# Reading a minibinder's interface with a UPF0175 family protein

The surface this binder covers is a mixture of helix and loop: a largely hydrophobic helical patch, a short polar loop beside it, and a longer, proline-rich stretch of chain. It belongs to a bacterial UPF0175 family protein. The binder is an 84-residue helical minibinder that faces it mainly with helices 1 and 3.

Target sequence: MALSLDVQIPEHLKTTLELAGYSPETLSREARRTLAAYLYTRNILTLAQAAELADMPVREFIPFLAGMGLPVINYPPDELAHDIESIEWQIQER

Starting binder sequence: SESREEAWRSAMRELIPLMARFNEAIESGDFDLESILEALRRLISIGRIALKNAPDEEQARQARRILEDLKTLFEYYEEELEEQ

The predicted pose of the binder on its target:
Amino acid sequence: MALSLDVQIPEHLKTTLELAGYSPETLSREARRTLAAYLYTRNILTLAQAAELADMPVREFIPFLAGMGLPVINYPPDELAHDIESIEWQIQER
Amino acid sequence: SESREEAWRSAMRELIPLMARFNEAIESGDFDLESILEALRRLISIGRIALKNAPDEEQARQARRILEDLKTLFEYYEEELEEQ
Repeated sequence: MALSLDVQIPEHLKTTLELAGYSPETLSREARRTLAAYLYTRNILTLAQAAELADMPVREFIPFLAGMGLPVINYPPDELAHDIESIEWQIQER
Repeated sequence: SESREEAWRSAMRELIPLMARFNEAIESGDFDLESILEALRRLISIGRIALKNAPDEEQARQARRILEDLKTLFEYYEEELEEQ
């Protein structure tokens, strides 16, 4: 059985979104694509899995990530990247 | 043992900068498909070394995931080159 999510939009925001050209359908589609990209960049989903969640073929999902300014290959084992970033933080905060 | 862990660290130190350069090339759009595929072959080769020498199951899982994504990218860019 598929997982279904319920996202409530505060009533006072509906008019703003409608004036910007969004419908419930387009908001749902954008939410799926954004969530997929997020879960990919967080190393939760593989590239293929994220594309599936976004309801996009991989050939469309790759440029979608690039167009959002997101890495196409997710960055590294957190341990090394974290160590490098931590060192730079320590130097700057002194 | 120690030799295996050293091979792991060496592979990861090479893999990380190459992944960064790959992402930069894609973002800038300044690349040719043959160069992209060569970079992906190198990334996959290093990733396999990282997987073989992973010091624990967590690192092995991460290496497997990276390799899976690299294969997906390689197949995509390979199809792009064939369509040129």

Every structure and effect described here comes from computer prediction, not from measurement. All mutations are in the binder, and target residues are marked as such. Each mutant is built from and compared with the reference, the best design up to that point, beginning with the starting binder.

## The helical patch and its surroundings

Problem: Is the combination of L43I, L73K and Y77F predicted to help or harm binding?

Solution: It is predicted to harm binding badly. In the reference, L73 of helix 3 nestles among target L47, I62, V72 and I73, while L43 of helix 2 grazes target I73 and Y77 grazes target I62. The mutant cannot be placed reliably on the target. Burying a charged lysine among hydrophobic side chains is the likeliest cause, although the three mutations are not separated here.

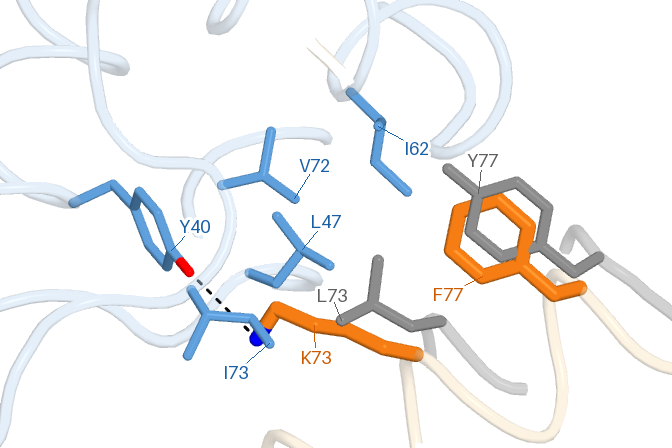
L73K and Y77F beside target Y40, L47, I62, V72 and I73, with old side chains in gray, new ones in orange and target residues in blue. The close-ups each come from a single predicted structure, whose polar contacts are dashed; the text follows the consensus of the predictions, so the two can differ.

Problem: Is modelled binding worse or better with R9K?

Solution: Neither; it is about the same. Position 9 lies early in helix 1, where neither arginine nor lysine keeps a lasting contact with the target in this comparison, and the positive charge is preserved. Elsewhere, R65 picks up target T46, to no evident benefit.

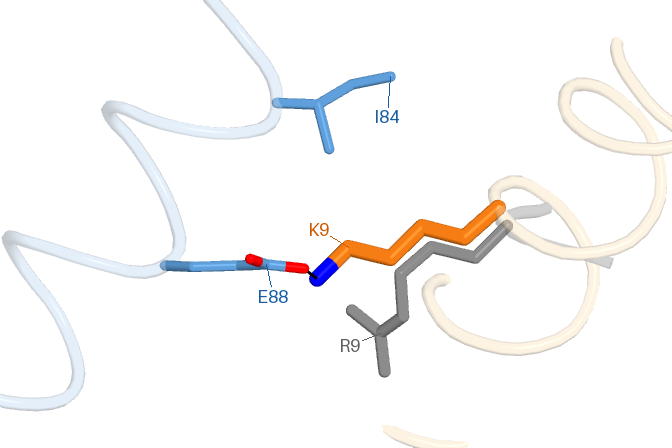
R9K near target I84 and E88, with the old binder overlaid on the new pose.

Problem: What affinity change is expected for A20K?

Solution: None to speak of. A20 of helix 1 rests against target Y75, and lysine does the same. Its flexible chain can probably lie along the ring while leaving the charged tip in water.

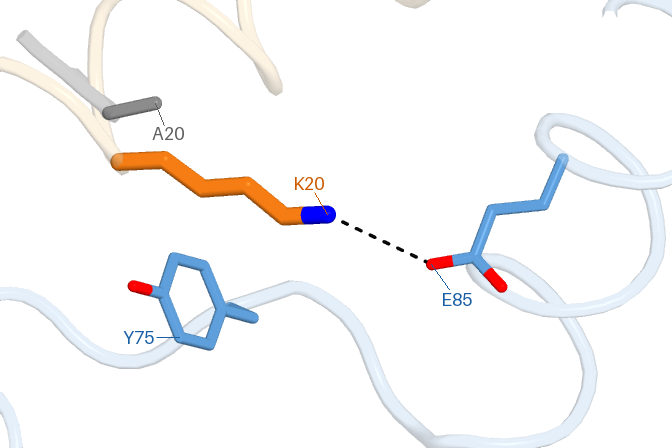
A20K with target Y75 and E85.

## Along the proline-rich loop

Problem: Is predicted binding lower or higher after N23F, Q62N and D69E?

Solution: Much lower, and no dependable complex emerges. In the reference, N23 of helix 1 hydrogen-bonds to the backbone of target V72 and I73. On helix 3, D69 bonds to the backbone of target L47, and Q62 touches target P77. Phenylalanine cannot make the bonds of N23, and glutamate may reach too far to replace D69. Either could explain the loss.

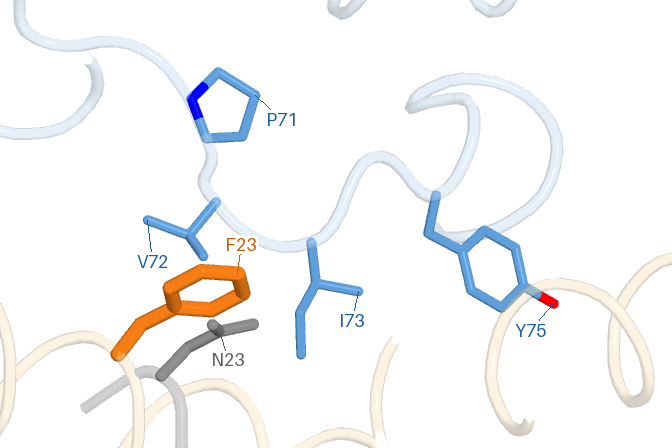
N23F with target P71, V72, I73 and Y75.

Problem: Would swapping the reference for the F22Y, Q62T, I66V mutant improve predicted binding?

Solution: No, it is a lateral move. On helix 3, T62 reaches target P76 as well as P77, and V66 brushes target N74 where isoleucine had no regular partner. On helix 1, however, Y22 meets target I73 more lightly than phenylalanine did. Other contacts come and go, with I26 gaining target I73 and L70 losing it, so gains and losses may cancel.

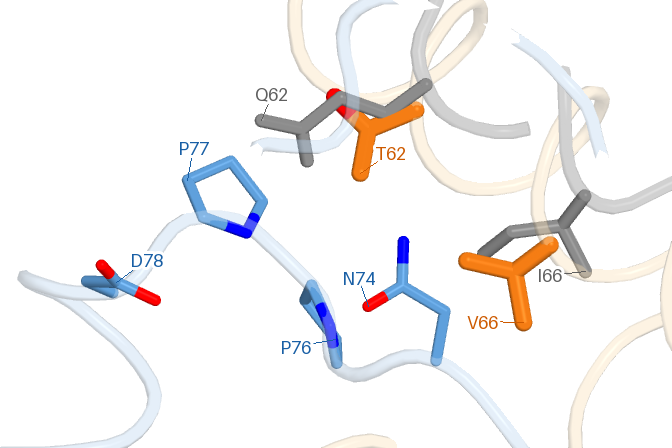
Q62T and I66V with target N74, P76, P77 and D78.

Problem: Do A20I, N23I and L70M together help or harm modelled binding?

Solution: They harm it in the model. I23 still touches target I73 but has no side-chain amide to bond with the backbone. I20 leaves target Y75 for L80, and position 70 of helix 3 loses target I73. The binder settles differently, and I16, M19 and Q62 lose contacts too. The missing hydrogen bonds may have held helix 1 in register, though no single mutation can be blamed.

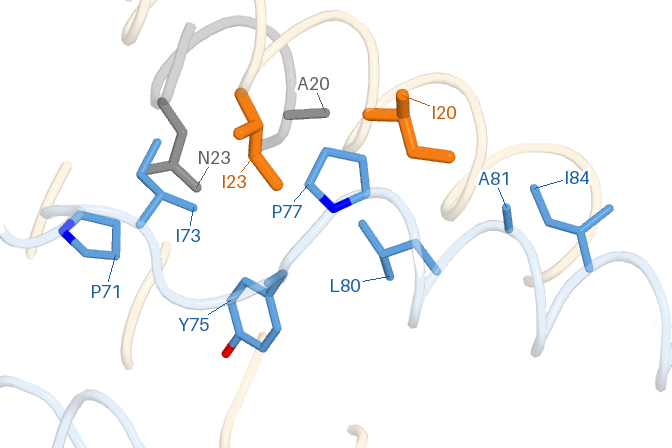
N23I and A20I with target P71, I73, Y75 and L80.

Problem: Is binding expected to be worse or better with A20W, N23W and R65W?

Solution: Far worse. The prediction finds no convincing way to seat this mutant. Tryptophans replace a small residue against target Y75, the backbone-bonding asparagine, and the helix 3 arginine beside target N43. Crowding is plausible, and this is again a mutant that gives up N23.

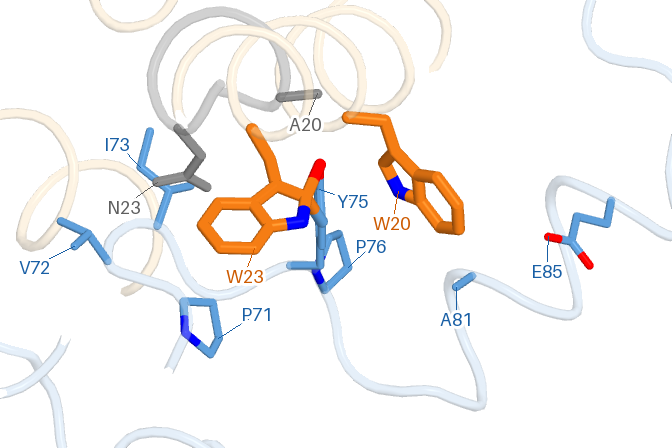
N23W and A20W with target P71, V72, I73, Y75 and P76.

## The polar loop and the rim

Problem: What is the expected affinity change for R9K, R65M and D69N together?

Solution: An increase, and this mutant becomes the reference. M65 lies along target N43, L45 and T46, where arginine met N43. N69 keeps aspartate's hydrogen bond to the backbone of target L47 and adds one to target N74, as suits an amide that can both donate and accept. K9 now touches target I87, but R9K alone changed little. The gain therefore probably comes from one or both of the helix 3 mutations, each of which removes a charge from the interface.

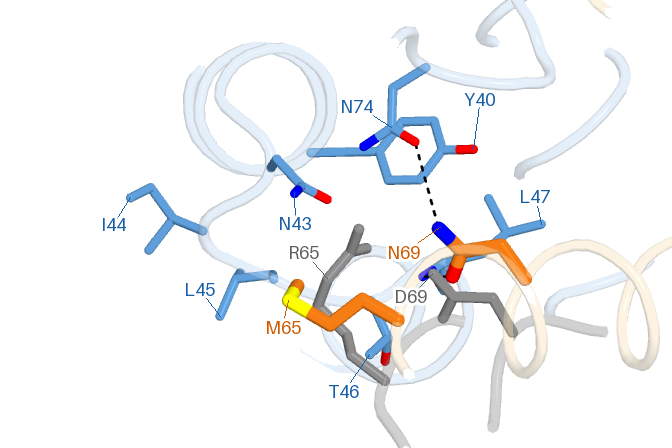
D69N and R65M with target N43, L45, T46, L47 and N74.

Problem: Is computed binding lower or higher after K9E?

Solution: Neither; it is essentially the same. Glutamate gives up lysine's contact with target I87. The salt bridge from R13 to target E88 also goes, as do contacts of A20 with target Y75 and Q59 with target L80. Since even a charge reversal hardly registers, this edge seems to contribute little. K9 stays.

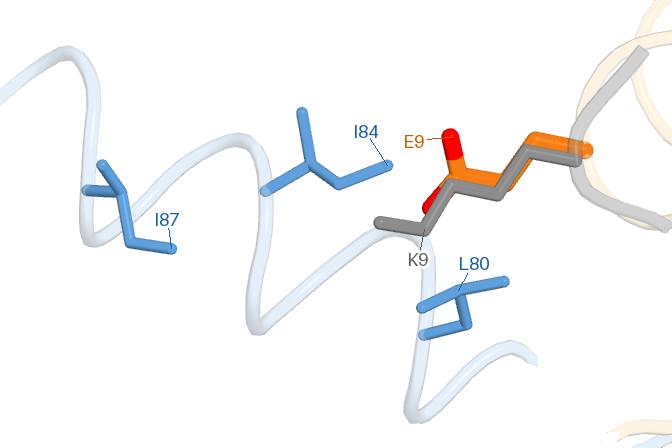
K9E with target L80, I84 and I87.

Problem: Would adopting Q59Y improve predicted binding?

Solution: No, it is a sideways step. Q59 of helix 3 touches target L80, whereas tyrosine finds no consistent partner. M12 also loses target P76, and M65 loses target L45. These outlying contacts appear dispensable.

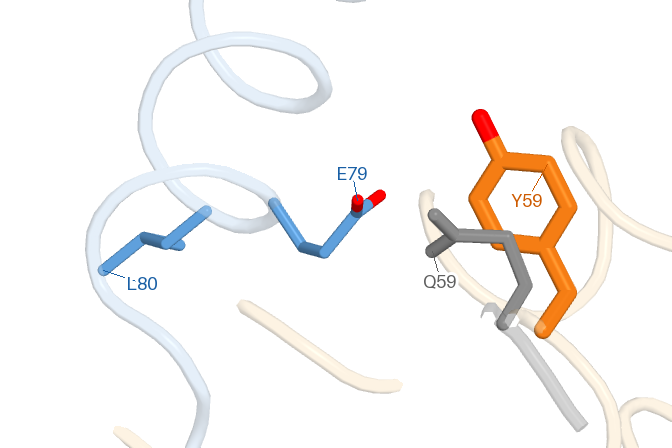
Q59Y with target E79 and L80.

## Helix 3 and the core of the site

Problem: Is Y76T predicted to help or harm binding?

Solution: It helps in the prediction, and this mutant is the new reference. Late in helix 3, Y76 lay across target R59, I62 and P63. The smaller threonine sits against target V58 and R59, and neighbouring Y77 now rests on target I62. Removing the ring may let the helix fit this patch more comfortably. M12, M19 and Q59 each lose a contact elsewhere, yet this lone mutation still comes out ahead.

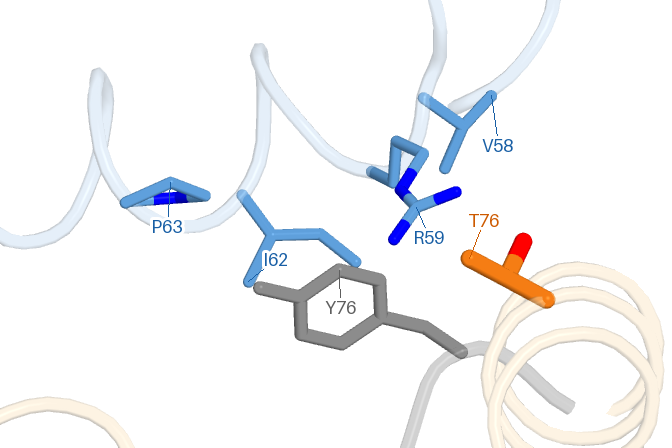
Y76T with target V58, R59, I62 and P63.

Problem: Is modelled binding worse or better with F31Y?

Solution: Neither, really. Position 31 is in a binder loop, and neither ring engages the target, so the added hydroxyl has no partner there. A new contact between W8 and target L80 makes no appreciable difference.

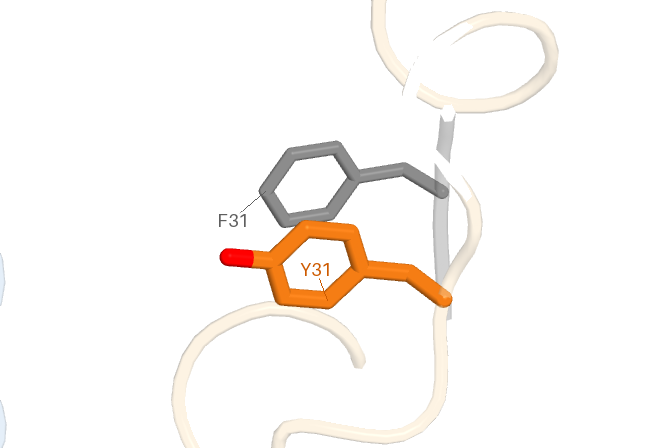
F31Y, with no target residue near enough to be drawn.

Problem: What affinity change is expected from A20N, R61Y and Y77P?

Solution: A large decrease, with no trustworthy bound arrangement. In the reference, A20 meets target Y75, R61 of helix 3 skims target N43, and Y77 leans on target I62. Proline is the chief suspect, since it removes that ring and lacks the backbone NH a helix needs. The other mutations are not cleared, however.

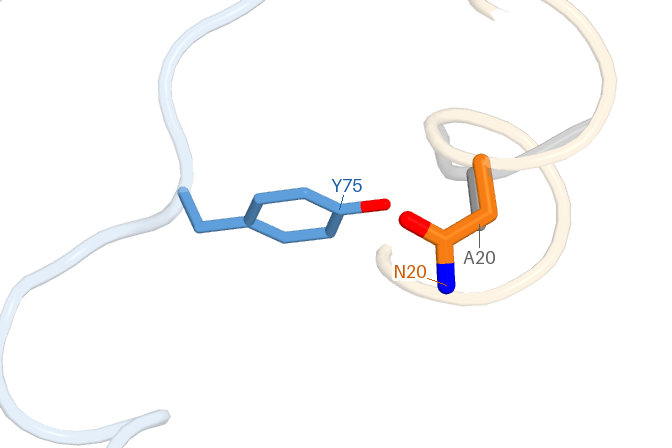
A20N near target Y75, with the mutant overlaid on the earlier design's pose.

Problem: Is predicted binding lower or higher after M19W, R61K and L73F?

Solution: Much lower. W19 of helix 1 keeps methionine's contacts with target I73 and Y75 and adds a hydrogen bond to the backbone of target N74. F73 meets the same hydrophobic residues as leucine, while K61 loses a faint contact with target N43. But the binder moves, parting N23 from target P71 and L70 from target I73. One or both larger rings may wedge the surfaces out of alignment, despite the extra bond.

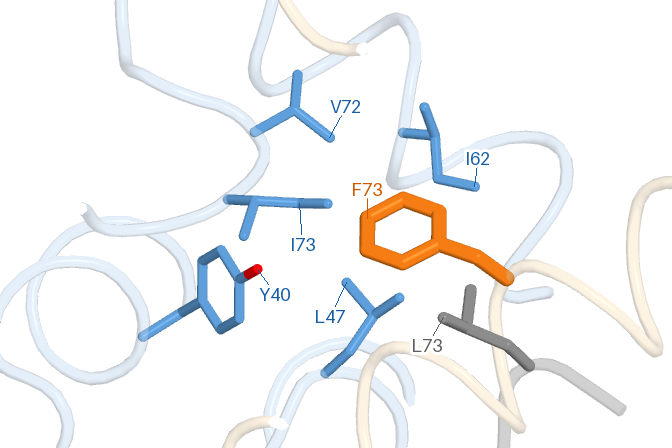
L73F with target Y40, L47, I62, V72 and I73.

## The length of helix 1

Problem: Would replacing the reference with the A20D, L43I, Y77F mutant improve predicted binding?

Solution: No, the two are about level. D20 trades alanine's nonpolar contact with target Y75 for a hydrogen bond. I43 still grazes target I73, and F77 keeps target I62. Nearby, I66 gains target Y75 and N69 gains target T46, while L73 loses target I73. L43I and Y77F are tolerated here, which strengthens the case against L73K in the first mutant, although the background differs.

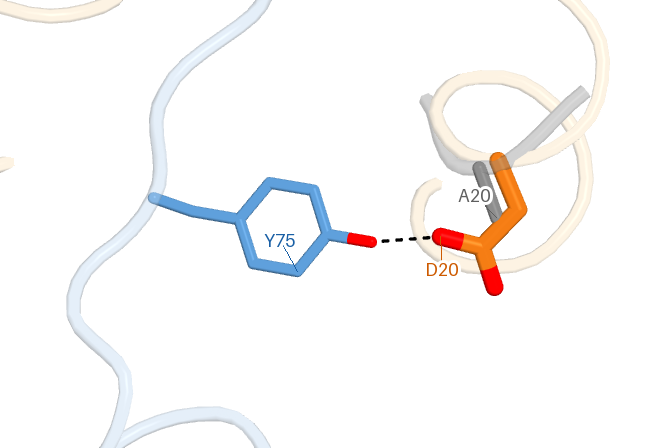
A20D near target Y75, with the old binder overlaid on the new pose.

Problem: Are W8Y, M19I and Q62T together predicted to help or harm binding?

Solution: They are predicted to help, and all three enter the reference. The contacts do not explain why. Y8, like tryptophan, stays clear of the target; I19 keeps target I73 and Y75; T62 keeps target P77; and N23 loses some contact with target I73. Isoleucine may offer a more rigid surface than methionine, but no mutant isolates it.

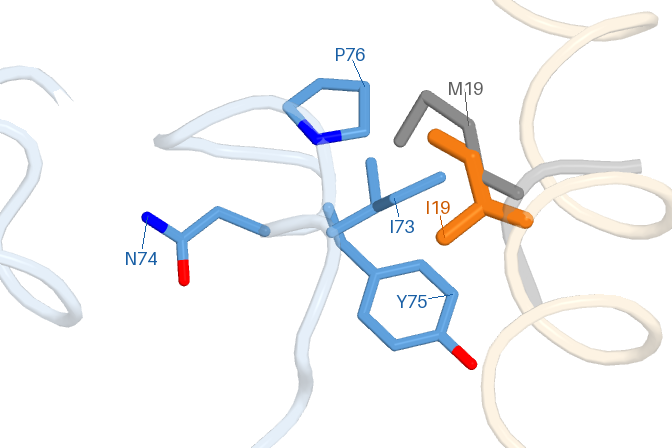
M19I with target I73, N74, Y75 and P76, with the old binder overlaid on the new pose.

Problem: Is expected binding worse or better with S3E?

Solution: Neither; it is about unchanged. Position 3 is at the start of helix 1, where serine and glutamate alike make no sustained contact with the target. The reference stands.

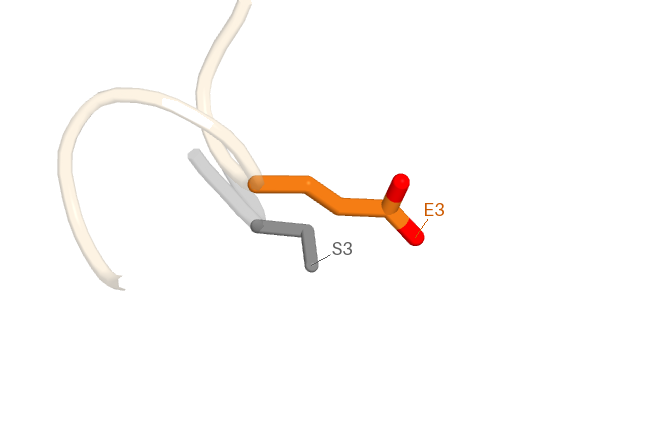
S3E, with no target residue within drawing range.

## What the target wants from a binder

The best design overall carries W8Y, R9K, M19I, Q62T, R65M, D69N and Y76T. It is predicted to bind far better than the starting binder, and its interface is modelled with confidence.

Final binder sequence: SESREEAYKSAMRELIPLIARFNEAIESGDFDLESILEALRRLISIGRIALKNAPDEEQARTARMILENLKTLFETYEEELEEQ

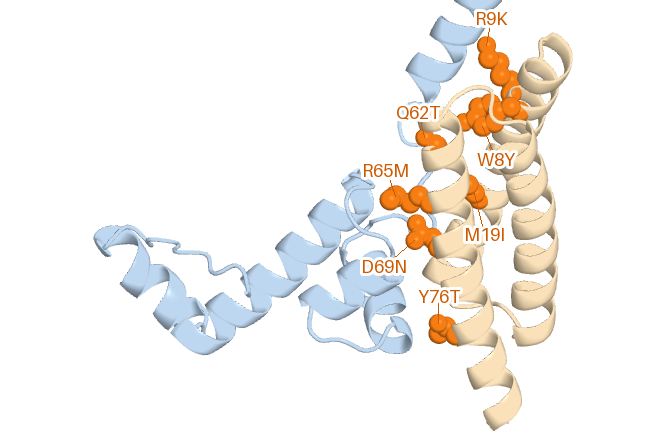
The whole final complex, with the target in pale blue, the binder in pale orange and side chains that differ from the start as orange spheres.

The predictions favor a moderately sized hydrophobic core. Binder L73 sits among target L47, I62, V72 and I73, while I19, F22, I26 and L70 cover the stretch from target V72 to Y75. They also favor short polar side chains that bond to the target's backbone: N23 at target V72 and I73, and N69 at target L47. Every mutant that replaces N23 fares worse, though each carries other mutations too.

Around this core, the favored design has methionine at 65 beside target N43, threonine at 62 against target P77, and an aromatic ring at 77 on target I62. Threonine in place of tyrosine at 76, facing target V58 and R59, is the only gain traced to a single mutation. E83 also forms a salt bridge with target R59, but its worth is untested. Position 20 accepts alanine, lysine or aspartate, and the changes tried alone at 3, 9, 31 and 59 matter little.

On evidence from combined mutations, the predictions argue against a charge at 73, large rings at 19, 23 or 73, several tryptophans crowded into the interface, and proline within helix 3.